Side-chain substitutions in a minibinder against a bacterial SnoaL-like domain-containing protein

The starting design is a 90-residue minibinder that sets its first strand and second helix against a bacterial SnoaL-like domain-containing protein. All structures and effects on binding described here are computed, and none has been tested experimentally.

Target sequence: MSPHDPIPPQEAADRLAIRELVDAYAHCADRRDAEGQMALFTEDTRFLVFMDATAAEPTQELRGRDALAPVFDNLNTYRATTHFNGQSTVVLDGDRASGESYCLAHHVSYGTDAERSIMIASIRYLDRFVKRDGEWFFAERRLMVDWTETRPSTP

Starting design: GKELNFRISKYLLKIILEKKGDKYFIYVYSTFKGLEYLEYEASSEEEYEKIVQEFKEKLEEVLREYGLYDEMLVNMIVSDVAHGKNLLPN

On strand 1 of the binder, R7 makes a backbone-to-backbone hydrogen bond with target T59, and F6 rests against target Q60. On helix 2, M72 meets target M51, M119 and V145, while L73 touches target M51 and M76 touches target V49. Further along that helix, S79 lies against target N74, D80 hydrogen-bonds to target Q60 and contacts target P70, and H83 meets target D73. Each candidate is made from, and compared with, the best design so far, called the incumbent.

1. Predicted affinity after L73->F, in helix 2, is sharply reduced. The leucine rests against target M51, whereas the phenylalanine variant cannot be placed reliably on the target. A rigid ring may be too bulky here, although there are no new contacts from which to judge.

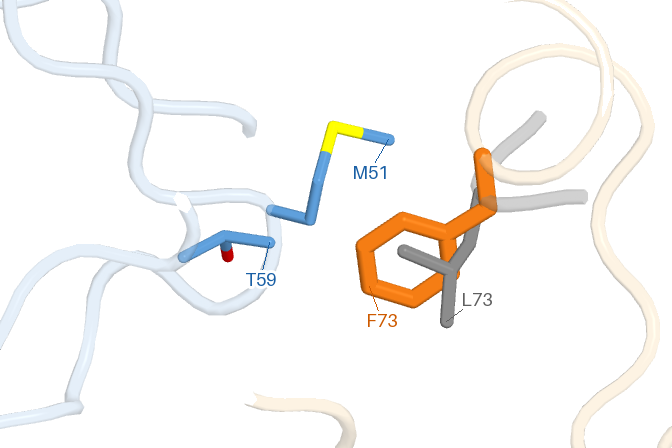
The L73->F site with target M51 and T59, showing the old side chain in gray, the new one in orange and target residues in blue. Dashes in these pictures mark polar contacts in a single prediction; the text counts only contacts that most of the models share.

2. With K33->E, binding is expected to stay level with the incumbent. Neither side chain makes lasting contact with the target from this binder loop, which probably explains why the charge reversal is tolerated. A tie leaves the incumbent in place.

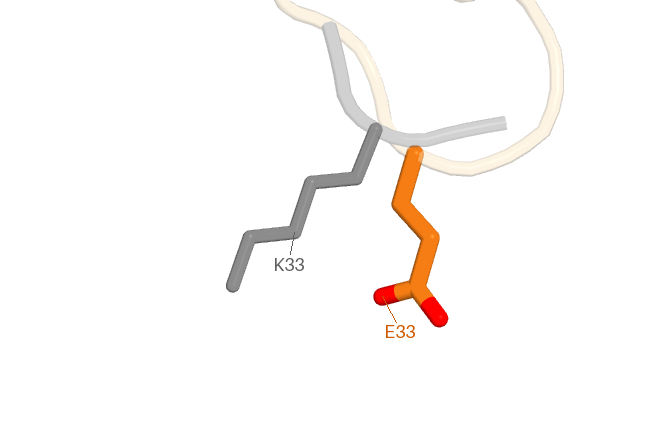
The K33->E site, with no target residue near enough to draw.

3. Introducing R7->E into strand 1 lowers the predicted affinity, so arginine stays. Glutamate preserves the backbone hydrogen bond to target T59 and adds a contact with target E57. That contact brings two acidic side chains together, and their repulsion is a plausible cost.

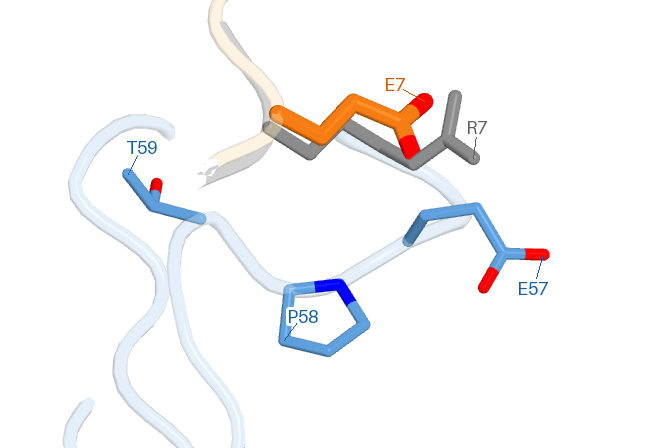
R7->E beside target E57, P58 and T59.

4. Modeled binding after M72->A, in helix 2, is worse than that of the incumbent. Methionine reaches target M51, M119 and V145, but alanine reaches only M119. A new hydrogen bond from binder E71 to target T150 apparently fails to make up for the lost hydrophobic contact.

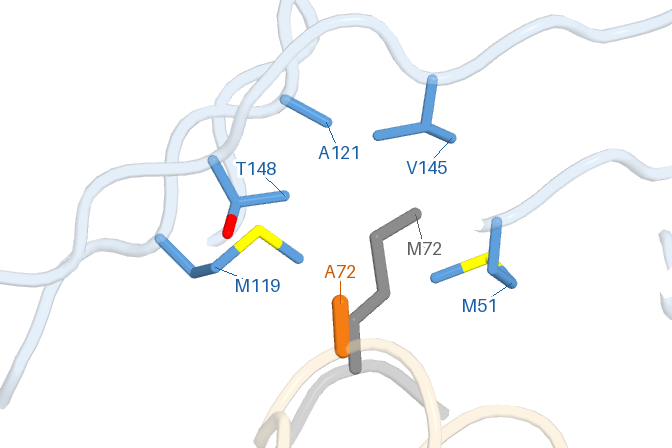
M72->A among target M51, M119, A121, V145 and T148.

5. Computed affinity after F6->L, in strand 1, is greatly reduced. The phenylalanine lies against target Q60, and with leucine no dependable binding arrangement emerges. Both residues are hydrophobic, which suggests that the flat shape of the ring matters.

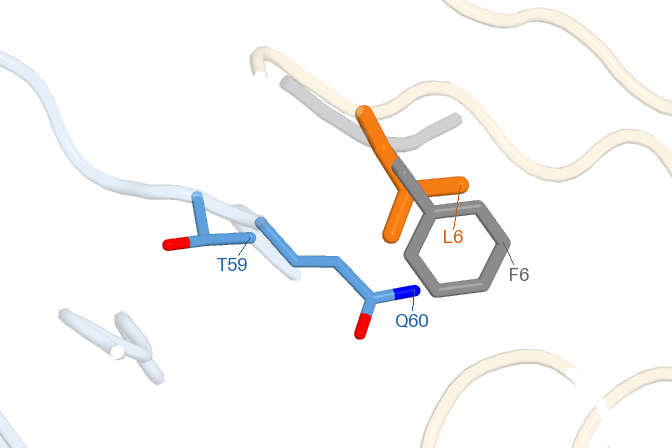
F6->L beside target T59 and Q60.

6. Once D80->R is made in helix 2, binding is expected to match the incumbent, which is retained. Arginine keeps the hydrogen bond to target Q60 and the contact with P70, and extends to target V71. The extra reach brings no clear advantage.

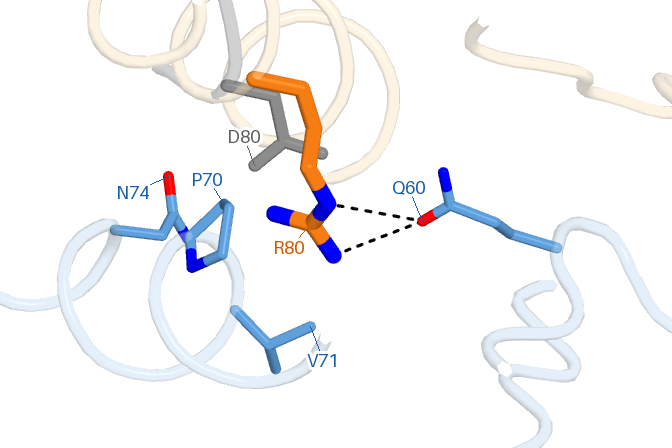
D80->R with target Q60, P70, V71 and N74.

7. Introducing L12->K leaves the predicted affinity about where it is, and the substitution is not kept. This position is on strand 2 of the binder, where neither leucine nor lysine consistently engages the target.

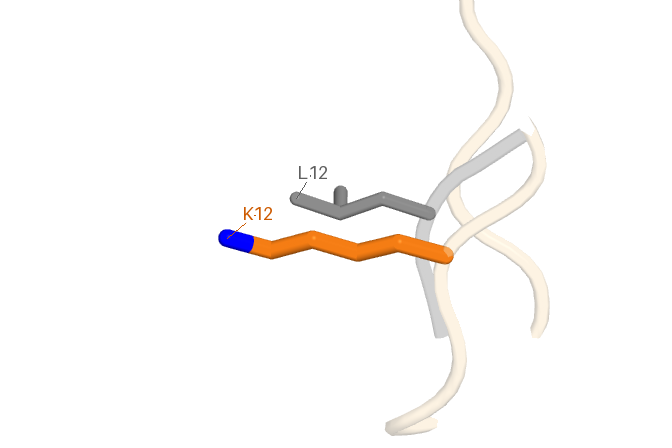
The L12->K site, with no target residue within drawing range.

8. Predicted binding after R7->N is on par with the incumbent, so arginine again stays. Asparagine retains the backbone bond to target T59 and adds a hydrogen bond to the backbone of target P58. The T59 bond survives with arginine, glutamate and asparagine alike, as suits an interaction made by the main chain.

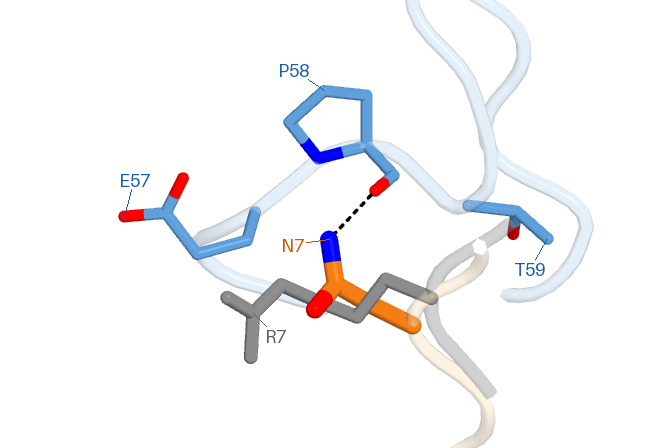
R7->N beside target E57, P58 and T59.

9. Predicted affinity after D80->Q is greatly improved, and this candidate becomes the incumbent. Glutamine hydrogen-bonds to target Q60 and touches P70 just as aspartate does, so the contacts alone do not explain the gain. Since arginine only ties with aspartate, one inference is that this site prefers a neutral amide to either charge, charged groups being more costly to withdraw from water.

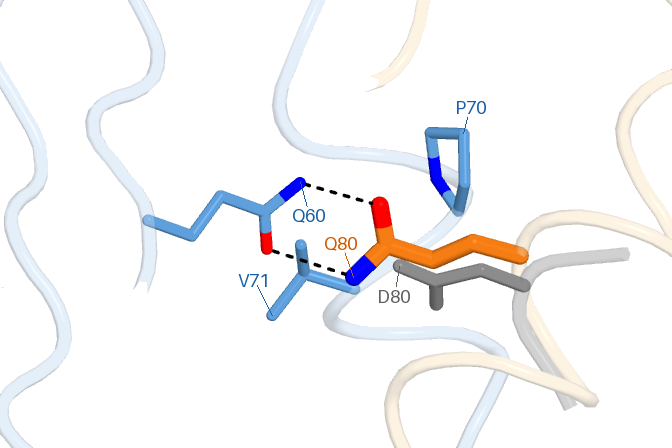
D80->Q with target Q60, P70 and V71.

10. With F6->P, binding is expected to fall far below that of the incumbent. The ring that lies against target Q60 is gone, and the variant has no trustworthy placement. Proline also restricts the backbone and lacks an amide hydrogen, so it may distort the strand right beside the bond from binder R7 to target T59.

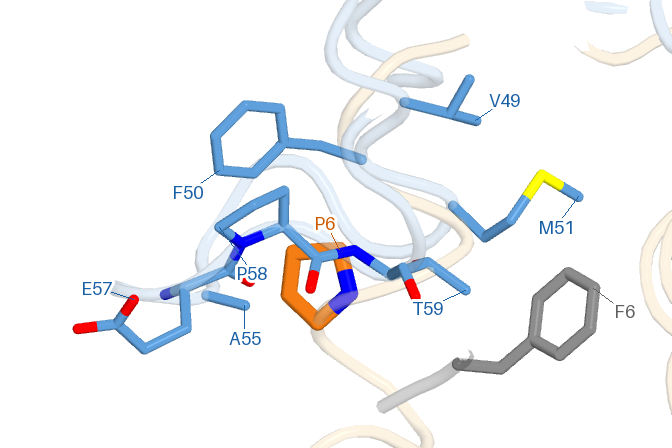
The F6->P variant laid onto the earlier design's pose, with target residues including V49, M51, E57, P58 and T59.

11. Introducing F6->Y maintains the modeled affinity without displacing the incumbent. Tyrosine lies against target Q60 as phenylalanine does, although binder M76 loses its contact with target V49. Set beside leucine and proline, this result points to a need for an aromatic ring at position 6.

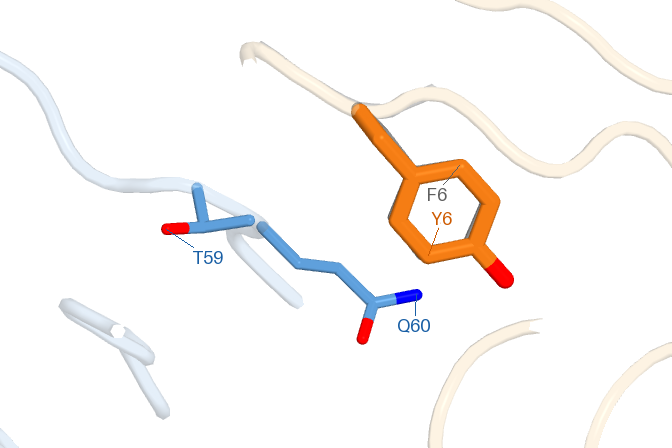
F6->Y beside target T59 and Q60.

12. Computed binding after L88->K is better than that of the incumbent, and the substitution is carried forward with Q80. Neither residue holds a contact with the target from this loop. Elsewhere, binder H83 gains a contact with target P70 and a hydrogen bond to target D73, while binder L87 loses touch with P70. The benefit may therefore be indirect, arising from a small adjustment around the end of helix 2.

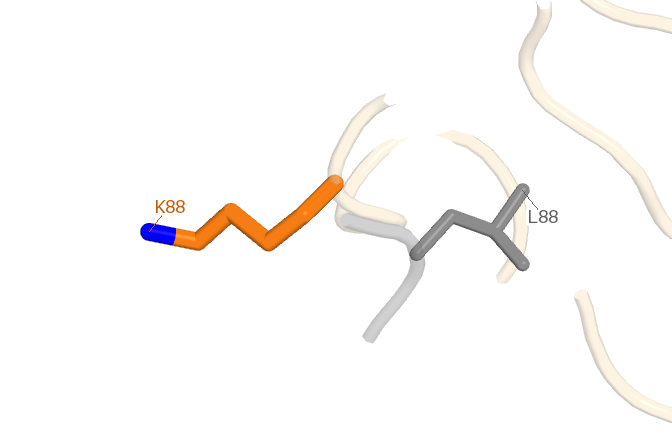
The L88->K site, with no target residue close enough to show.

13. Predicted affinity after M72->V is reduced. In the incumbent, methionine spans target M51, M119, A121 and V145, whereas valine keeps only M51 and M119. As with alanine, the shorter side chain seems unable to cover this hydrophobic patch, and methionine stays.

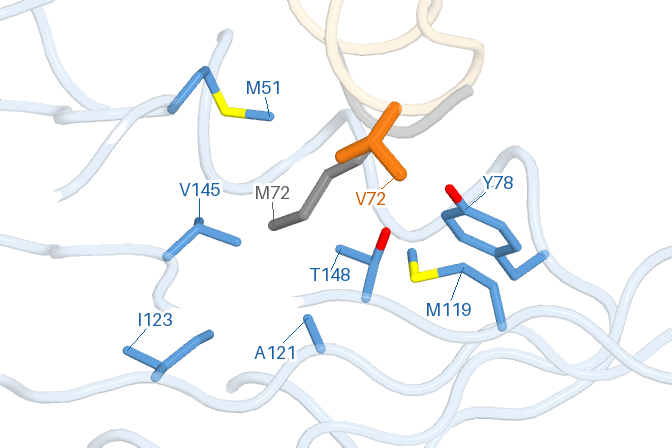
M72->V among target residues including M51, M119, A121 and V145.

14. Once Q80->D restores the starting residue, binding is expected to decrease relative to the incumbent. Aspartate still hydrogen-bonds to target Q60 but gives up the contacts that glutamine now makes with target P70 and V71. Binder S79 also loses a hydrogen bond to target N74. The longer, neutral side chain again appears to fit better, and Q80 remains.

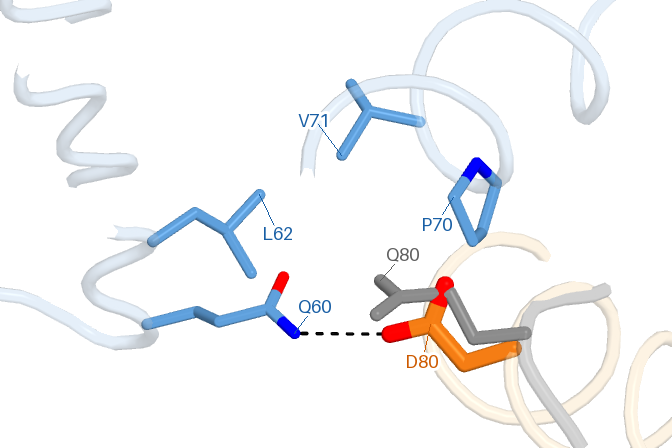
Q80->D with target Q60, L62, P70 and V71.

15. Introducing L4->M into strand 1 keeps the predicted affinity about the same, and the incumbent stands. Both side chains merely graze target Q60, so exchanging one hydrophobic residue for another probably alters little at the interface.

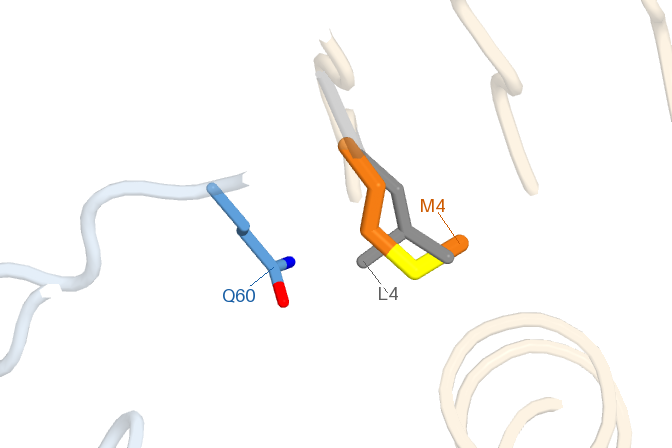
L4->M near target Q60.

16. Modeled binding after H83->V, in helix 2, is comparable to that of the incumbent, which keeps its histidine. Valine preserves the contact with target P70 but neither touches nor hydrogen-bonds to target D73. That bond thus looks dispensable, a reason for caution in crediting it with the gain from L88->K.

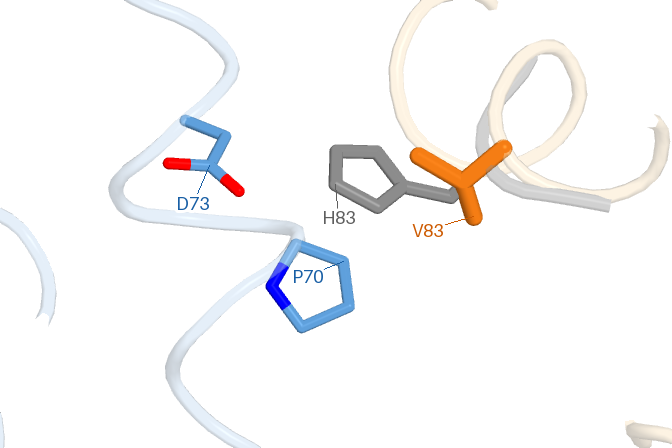
H83->V beside target P70 and D73.

17. Computed affinity after M76->S, in helix 2, is essentially unchanged, and serine is not adopted. Methionine rests against target V49 and M51, while serine only brushes target M51, V71 and N74. Binder S79 exchanges its hydrogen bond to target N74 for bonds to the backbone of target P70 and N74, which may offset the lost hydrophobic contact.

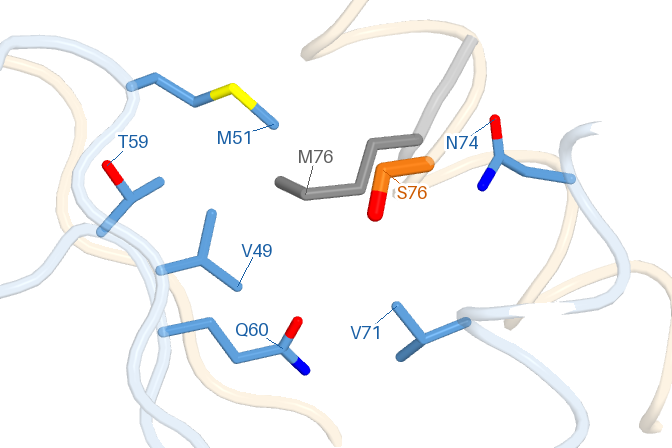
M76->S with target residues including V49, M51, V71 and N74.

18. With M76->L, binding is expected to increase relative to the incumbent, and the substitution is kept. Leucine holds the contacts with target V49 and M51 and adds target V71, suggesting that its branched shape fits this nonpolar surface well. Binder E71 now touches and hydrogen-bonds to target Y78, and binder S79 bonds to the backbone of target P70 in place of N74, while binder H83 sits less closely against target D73. These shifts may also contribute to the outcome.

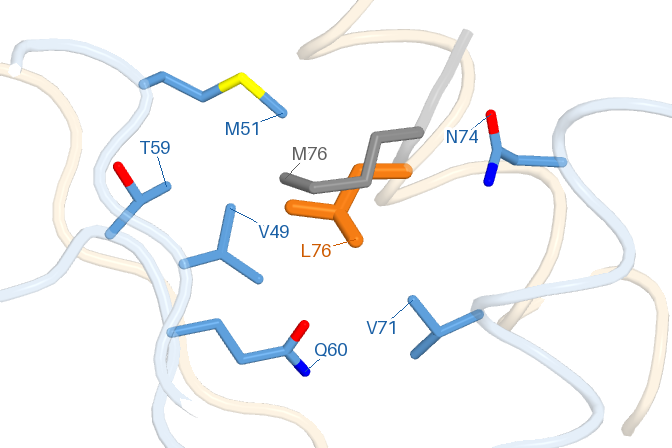
M76->L with target residues including V49, M51, V71 and N74.

The best design overall carries M76->L, D80->Q and L88->K. It is predicted to bind far better than the starting design, and its interface is modeled with confidence.

Final design: GKELNFRISKYLLKIILEKKGDKYFIYVYSTFKGLEYLEYEASSEEEYEKIVQEFKEKLEEVLREYGLYDEMLVNLIVSQVAHGKNLKPN

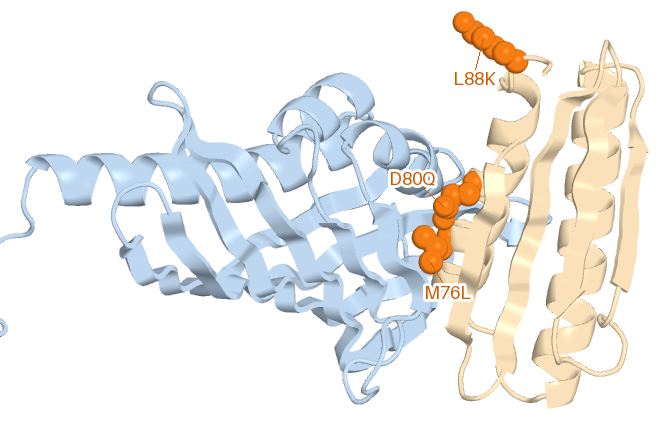
The whole final complex, with the target in pale blue, the binder in pale orange and the side chains that differ from the start as orange spheres.

Against this target, the predictions favor an interface shared between strand 1 and helix 2. On the strand, they call for phenylalanine or tyrosine at binder position 6, against target Q60, and a backbone hydrogen bond from position 7 to target T59, with arginine and asparagine serving about equally. On the helix, they favor a long hydrophobic methionine at 72 across target M51, M119, A121 and V145, leucine at 73 against target M51, and leucine at 76 against target V49, M51 and V71. Neutral glutamine does best at 80, where it bonds to target Q60, and lysine at loop position 88 appears to help indirectly. Binder positions 4, 12, 33 and 83 tolerate the substitutions tried. The choices to avoid, by these predictions, are above all leucine or proline at 6 and phenylalanine at 73, along with short side chains at 72, glutamate at 7 and aspartate at 80.